Designing a minibinder against a ribosomal subunit interface protein

The target is a ribosomal subunit interface protein from Actinomycetes, or possibly one domain of it.

Target sequence: MDIHIRTDNNVDITAQLRERIEGDVVNTLDRFSDHLTRLDVSFRNESAGRETADDIRCMVEARPAGQEPVTVTASTGRIATAFSEALNKLDTLLTHKFGRLDDKDSRETIRGR

The site is largely helical, with the target's Q16 to R31 along one side and I79 to T92 along the other, bordered by loop residues such as R78 and R100. The binder has 91 residues and meets this surface mainly with its third helix.

Starting binder: SQLEELRAEAEEVEKMTNEIGIDPELKKSFEKILAAAFKLIKKMEEEEAEEEKDEEKREKRRRRHRYLAAAIFDVLEEMKDTIEKTRKAQQ

Folding the sequences together gives this model.
């Protein structure tokens, strides 16, 4: 799975933050890694865009193999929390999309007995 | 991994705060924030060491921990920036 990180509007990503983003992606999406080909992460600093808002907006787009892309967004006052909230939304969405790979693979294994 | 790195950063900021020596009010504020950060990190470490067999509860815990760790990381980075600005003003 390829991870692409982009920034707009003077958002700086430190080496420490980049390492955290990559670690979070691996840890969060490991169980979906066979289904995902690419992840695009983008940040926009709304305070630098002539608005009075000081929010950081993070967008994450995941590309499942052979399926339409999935996009989530989150806005917070800081880069790491904006990314974490977006990643949490994506995790929840992918969990529902693919089911719980351990439990829901066979449409509720317990019921199927 | 993530919590280990976060704890290491909190320890770095604690060391920086003890070396600041300029503004007792700032030092007191940062010590309070660090105490809260270490308490939250310890709690998350303890929860991650506990076996949780319910997949839904385990995933909800992971998402909560991910957000809390990110929030602590953002605060720690702001504290480092503030300390560096204080050191430049002292120079």
């Amino acid at each position: 799975m390829d991870i692409h990180i982009r920034t707009d509007n003077n958002v700086d990503i430190t080496a420490q933050l980049r390492e955290r983003i990559e670690g979070d992606v691996v840890n969060t999406l490991d169980r979906f890694s066979d289904h995902l080909t690419r992840l695009d992460v983008s940040f926009r600093n709304e305070s630098a865009g002539r608005e009075t808002a000081d929010d950081i907006r993070c967008m994450v787009e995941a590309r499942p193999a052979g399926q339409e892309p999935v996009t989530v967004t989150a806005s917070t006052g800081r880069i790491a929390t904006a990314f974490s909230e977006a990643l949490n939304k994506l995790d929840t969405l992918l969990t529902h999309k693919f089911g719980r790979l351990d439990d829901k693979d066979s449409r509720e294994t317990i019921r199927g007995r | 991994s993530q919590l280990e790195e976060l704890r290491a950063e909190a320890e770095e900021v604690e060391k920086m705060t003890n070396e600041i020596g300029i503004d007792p009010e700032l030092k007191k504020s940062f010590e309070k924030i660090l105490a809260a950060a270490f308490k939250l990190i310890k709690k998350m470490e303890e929860e991650e060491a506990e076996e949780e067999k319910d997949e839904e509860k385990r995933e909800k815990r992971r998402r909560r921990h991910r957000y809390l760790a990110a929030a602590i990381f953002d605060v720690l980075e702001e504290m480092k920036d503030t300390i560096e600005k204080t050191r430049k003003a002292q120079q």

Every structure and every change in binding described here is a computed prediction, not a measurement. Mutations are always in the binder, and each round is built on and compared with the current lead, the best design so far.

Round 1. Problem: Could E77R boost predicted binding to the target? Solution: No, it is predicted to reduce binding greatly. The binder's E77, in helix 3, only grazes the target's Q16, yet with arginine there the complex cannot be modelled with confidence. Charge reversal near the target's R78 may be responsible, but the contacts do not establish a cause.

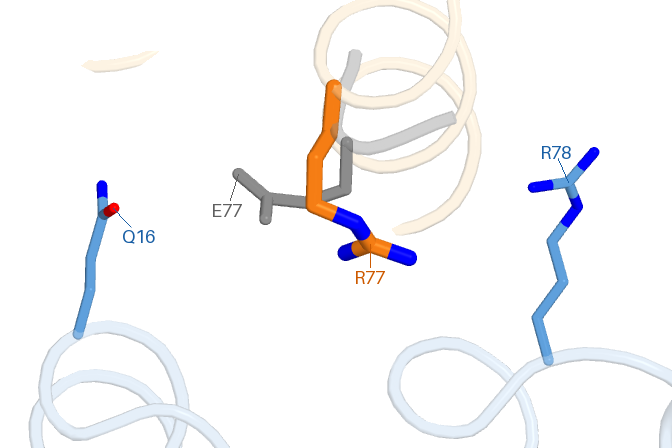
E77R beside the target's Q16 and R78, with the old side chain gray, the new one orange and target residues blue. Here and below, any dashes link polar atoms that lie close in one sampled model; a bond that most other predictions lack is treated as absent in the text.

Round 2. Problem: Could Y67M weaken the modelled interaction? Solution: Unlikely; it is expected to strengthen it, and it becomes the current lead. In helix 3, tyrosine lies against the target's T81 and E85, whereas methionine rests on S84 and E85. Backbone hydrogen bonds from binder positions 66 and 67 to the target's S84 disappear, so the gain may come from a flexible chain fitting better than a rigid ring.

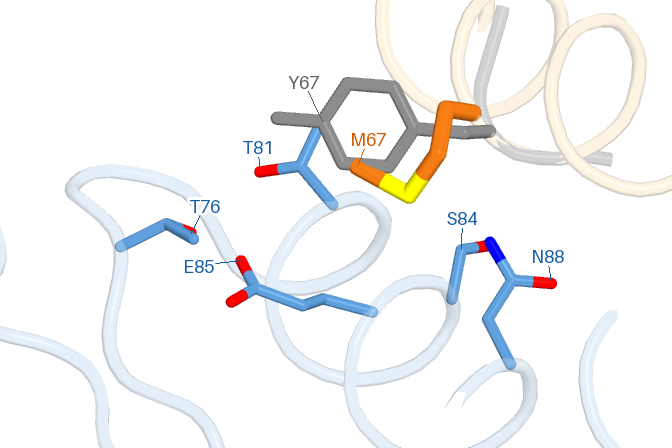
Y67M with the target's T81, S84 and E85.

Round 3. Problem: Is Q2E/A71V favourable or unfavourable for binding? Solution: Unfavourable, by prediction. In helix 1, glutamate turns a glancing contact into a salt bridge with the target's R20, but sits near the like-charged D24. Valine in helix 3 brushes the target's T81 much as alanine does. Meanwhile the binder's D74 loses its hydrogen bonds to the backbone of the target's A80 and T81, a plausible cost that cannot be assigned to either mutation.

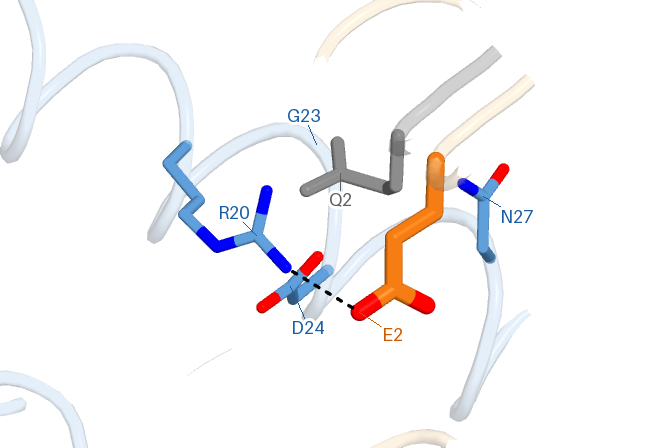
Q2E with the target's R20, G23, D24 and N27.

Round 4. Problem: Could R63M boost predicted binding? Solution: No, it is expected to reduce binding. Methionine keeps this helix 3 position's contacts with the target's N88 but replaces a salt bridge to D91 with simple packing. Further along, the binder's F73 loses contact with the target's Q16, L17 and A80. New salt bridges from the binder's R66 and D74 apparently do not compensate.

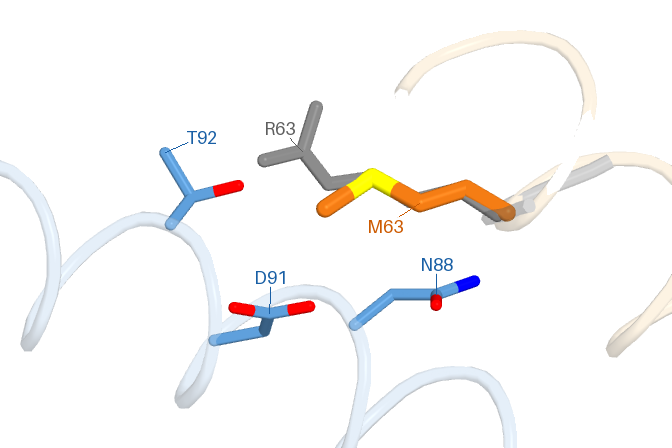
R63M with the target's N88, D91 and T92.

Round 5. Problem: Could K80S weaken the modelled interaction? Solution: Unlikely; it is predicted to stay similar, and the current lead stands. The helix 3 lysine hydrogen-bonds to the target's Q16, while serine makes no lasting contact. That bond seems to be worth little.

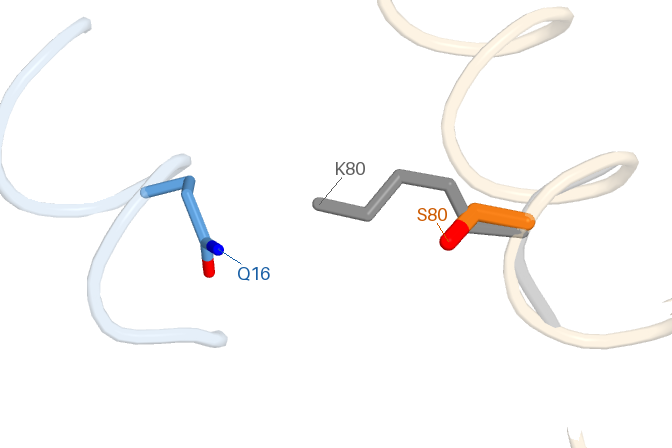
K80S with the target's Q16.

Round 6. Problem: Is M67S/A69V favourable or unfavourable? Solution: It is predicted to be strongly unfavourable, and no reliable bound arrangement emerges. Serine removes the chain that covers the target's S84 and E85, while valine adds a helix-unfriendly branch where alanine skims the target's R20. Either helix 3 mutation could be responsible.

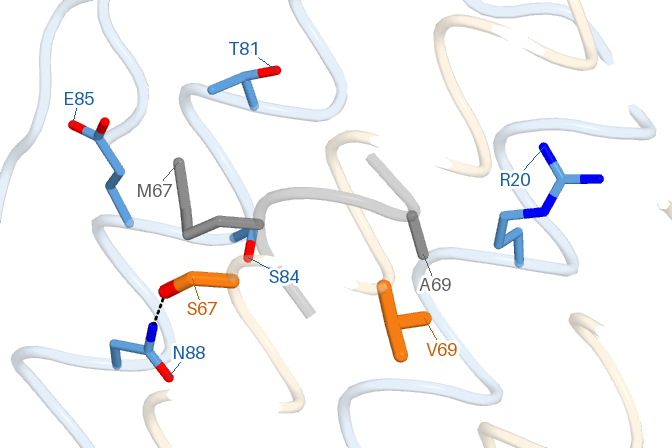
M67S/A69V with the target's R20, S84 and E85.

Round 7. Problem: Could E9D/A71Q boost predicted binding? Solution: Yes, it is expected to, and both mutations join the current lead. The shorter acid in helix 1 keeps the hydrogen bond to the target's Q16, and glutamine in helix 3 remains only lightly in touch with the target's T81. That threonine gains a hydrogen bond from the binder's D74 and loses packing from A70. The helix may sit slightly better, though neither mutation can be credited alone.

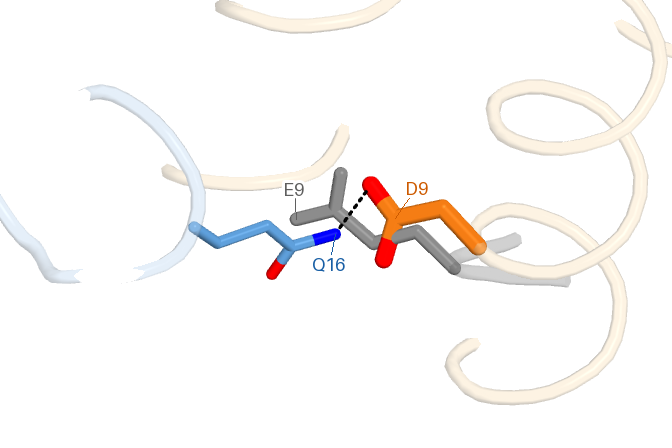
E9D with the target's Q16.

Round 8. Problem: Could V75S/D81T weaken the modelled interaction? Solution: Unlikely; it is predicted to strengthen it, and this helix 3 pair is carried forward. Valine hardly reaches the target's R78, but serine hydrogen-bonds to it, and the binder's Q71 adds a backbone hydrogen bond to the same arginine. Binder position 81 makes no stable contact before or after. Polar partners for R78 are the likeliest explanation, although the mutations are not tested separately.

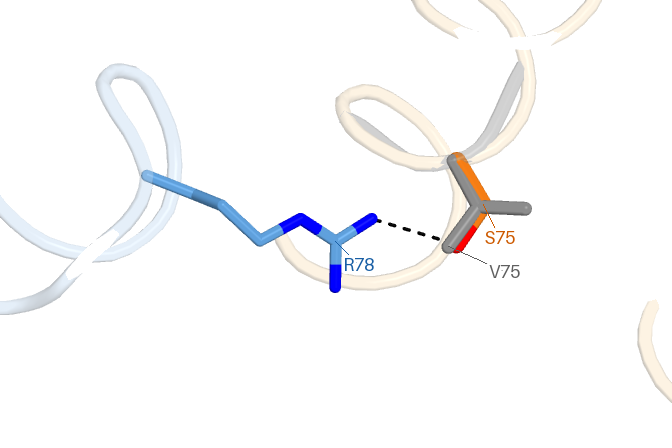
V75S with the target's R78.

Round 9. Problem: Is Q2F/R62Q favourable or unfavourable? Solution: The prediction is unfavourable. Glutamine in helix 1 skims the target's R20, G23, D24 and N27, whereas phenylalanine only brushes D24. In helix 3, R62Q removes a positive charge near the target's R31, but the binder's R63 now approaches R31 instead. The repulsion may simply have moved.

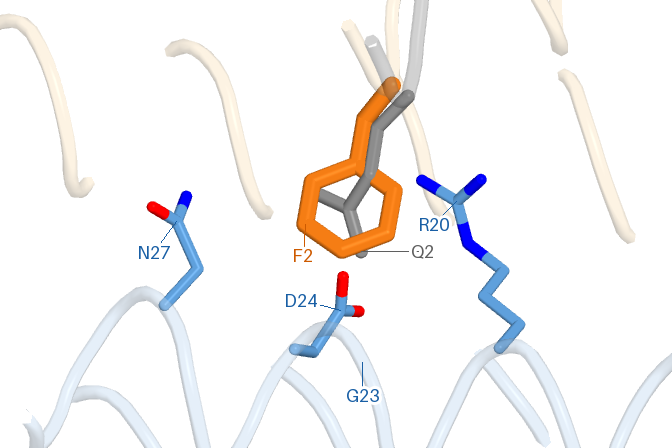
Q2F with the target's R20, G23, D24 and N27.

Round 10. Problem: Could E59R boost predicted binding? Solution: No, computed binding stays level, so the current lead is kept. The helix 3 glutamate forms a salt bridge with the target's R31, while arginine lies against R31 despite their shared charge. Exposed salt bridges often contribute little because water competes for both partners, which may apply here.

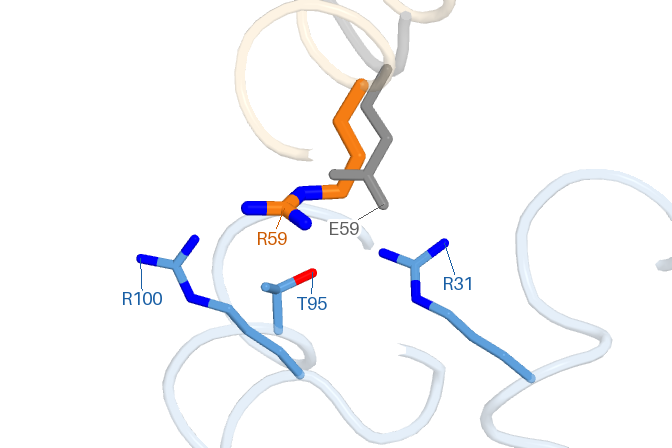
E59R with the target's R31, T95 and R100.

Round 11. Problem: Could E77D weaken the modelled interaction? Solution: Yes, it is predicted to weaken it greatly. Glutamate just reaches the target's T14 and Q16, and the shorter aspartate holds no contact. The binder's Q71 and S75 both lose their hydrogen bonds to the target's R78, though R66 gains a salt bridge with the target's D91. Since the charge is unchanged, length or helix stability may matter too; position 77's own contacts do not explain so large an effect.

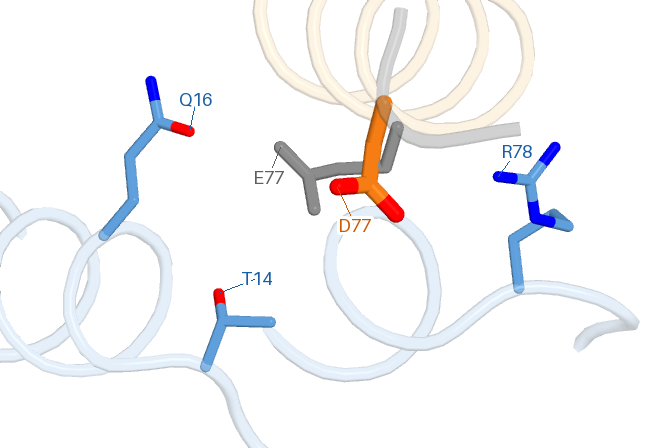
E77D with the target's T14, Q16 and R78.

Round 12. Problem: Is K39A/E59R favourable or unfavourable? Solution: Neither; it looks neutral in the model and is not adopted. Position 39, in helix 2, stays clear of the target. R59 again gives up the salt bridge to the target's R31 and remains near that like charge, but now pairs with D91 and hydrogen-bonds to T95. The exchange appears roughly even.

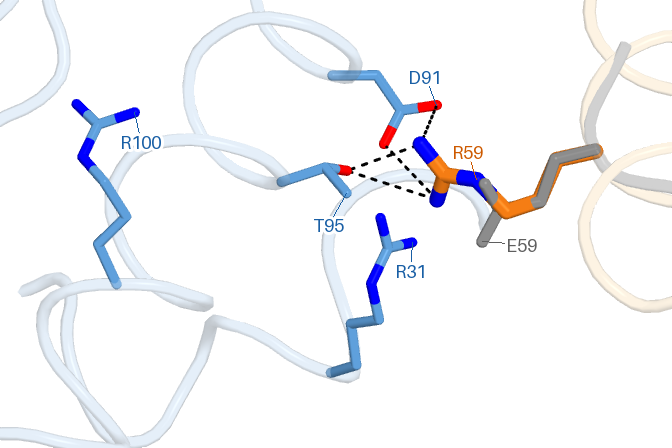
E59R with the target's R31, D91 and T95.

Round 13. Problem: Could K80R boost predicted binding? Solution: No, binding is expected to stay level, leaving the current lead in place. Lysine's hydrogen bond to the target's Q16 gives way to a faint contact. As with serine, losing it seems to cost little.

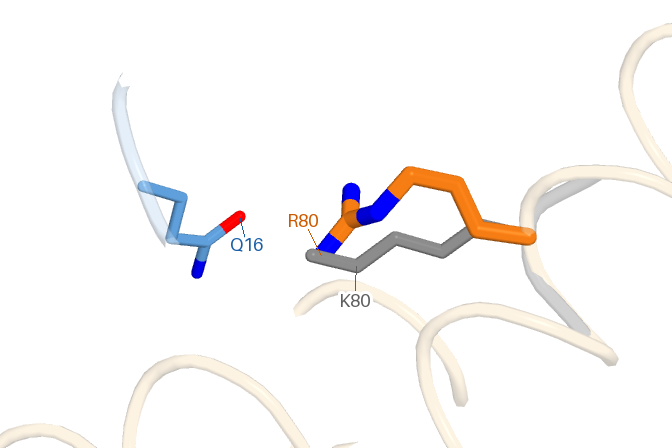
K80R with the target's Q16.

Round 14. Problem: Could E59W/F73H weaken the modelled interaction? Solution: Yes, it is expected to weaken it. Tryptophan trades the salt bridge with the target's R31 for packing and a hydrogen bond at D91. In helix 3, F73 nestles among the target's Q16, L17, R20 and A80, while histidine keeps only L17 and A80. A polar ring may suit this greasy patch poorly, but the tryptophan could also be at fault.

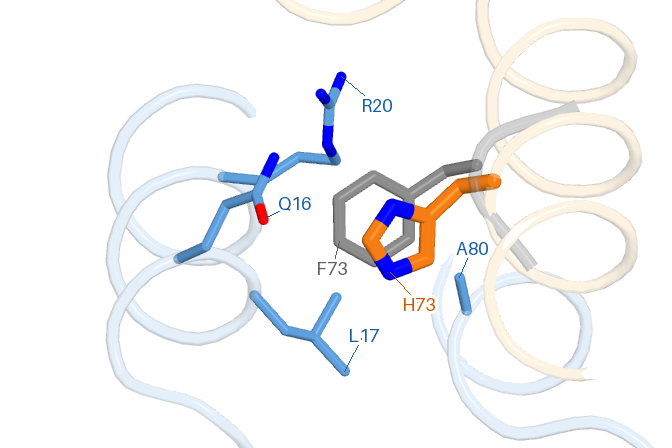
F73H with the target's Q16, L17, R20 and A80.

Round 15. Problem: Is F73I favourable or unfavourable? Solution: Neither; predicted binding is about the same, and phenylalanine stays. Isoleucine lets go of the target's Q16 and L17 but still presses against R20 and A80. This suggests that hydrophobic bulk matters more here than an aromatic ring.

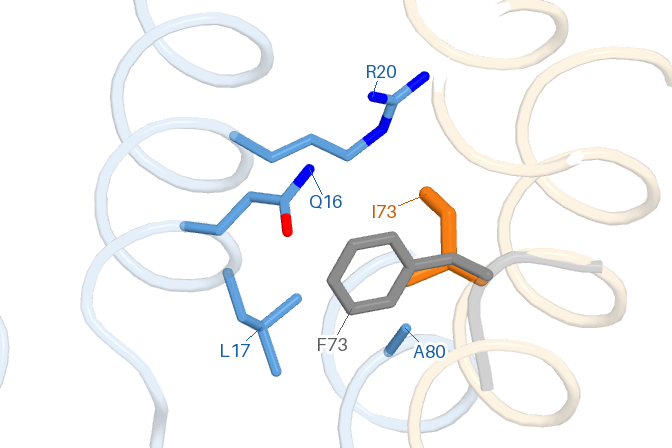
F73I with the target's Q16, L17, R20 and A80.

Round 16. Problem: Could R66T/E78Q boost predicted binding? Solution: No, it is predicted to reduce binding. The binder's R66 hydrogen-bonds to the target's T28 and N88 and lies against L87, whereas threonine reaches only S84. Further along helix 3, E78Q reduces a salt bridge with the target's R78 to a hydrogen bond, and the binder's Q71 loses its bond to that arginine. Both mutations plausibly contribute.

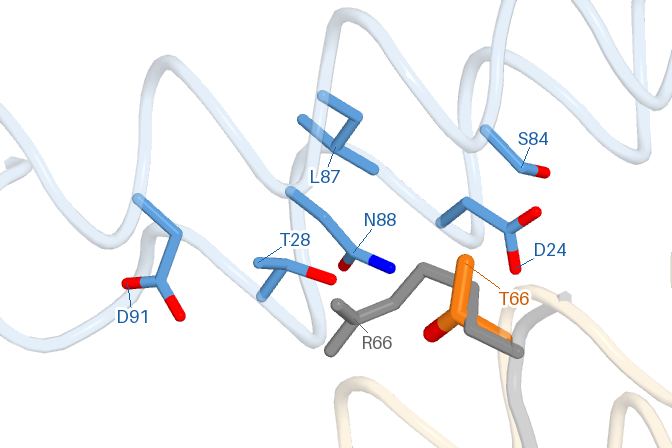
R66T with the target's T28, S84, L87 and N88.

The best design overall is the lead from round 8, carrying E9D/Y67M/A71Q/V75S/D81T. It is predicted to bind far better than the starting design, with a confidently modelled interface.

Final binder: SQLEELRADAEEVEKMTNEIGIDPELKKSFEKILAAAFKLIKKMEEEEAEEEKDEEKREKRRRRHRMLAAQIFDSLEEMKTTIEKTRKAQQ

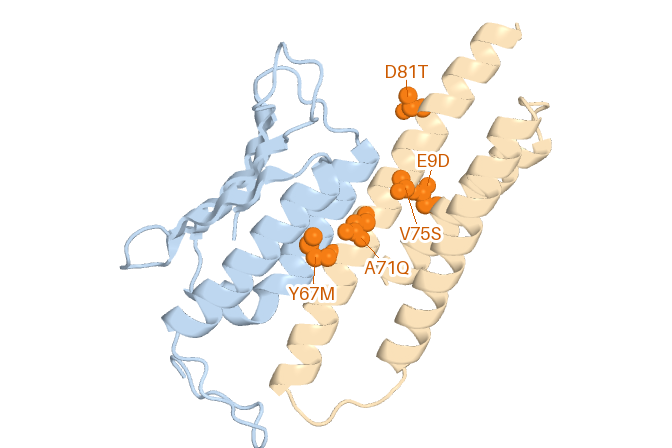
The final complex, with the target pale blue, the binder pale orange and side chains that differ from the start shown as orange spheres.

For this target, the predictions favour an interface carried by the binder's third helix. At one end, they favour arginine at 63 for the target's N88 and D91, and probably a long hydrogen-bonding arginine at 66 for T28, L87 and N88. In the middle, they favour methionine at 67 over the target's S84 and E85, and a sizeable hydrophobic residue at 73 against R20 and A80. The binder's D74, S75 and E78, with the backbone at 71, supply polar partners for the target's R78 to T81 stretch.

Binder position 80 appears tolerant, and 59 accepts either charge. The predictions argue most strongly against replacing E77 with arginine or aspartate, despite its slight contact. They also counsel against removing the charge at 63 and, less certainly because those mutations come in pairs, against shortening 66 or 67 or making 73 polar.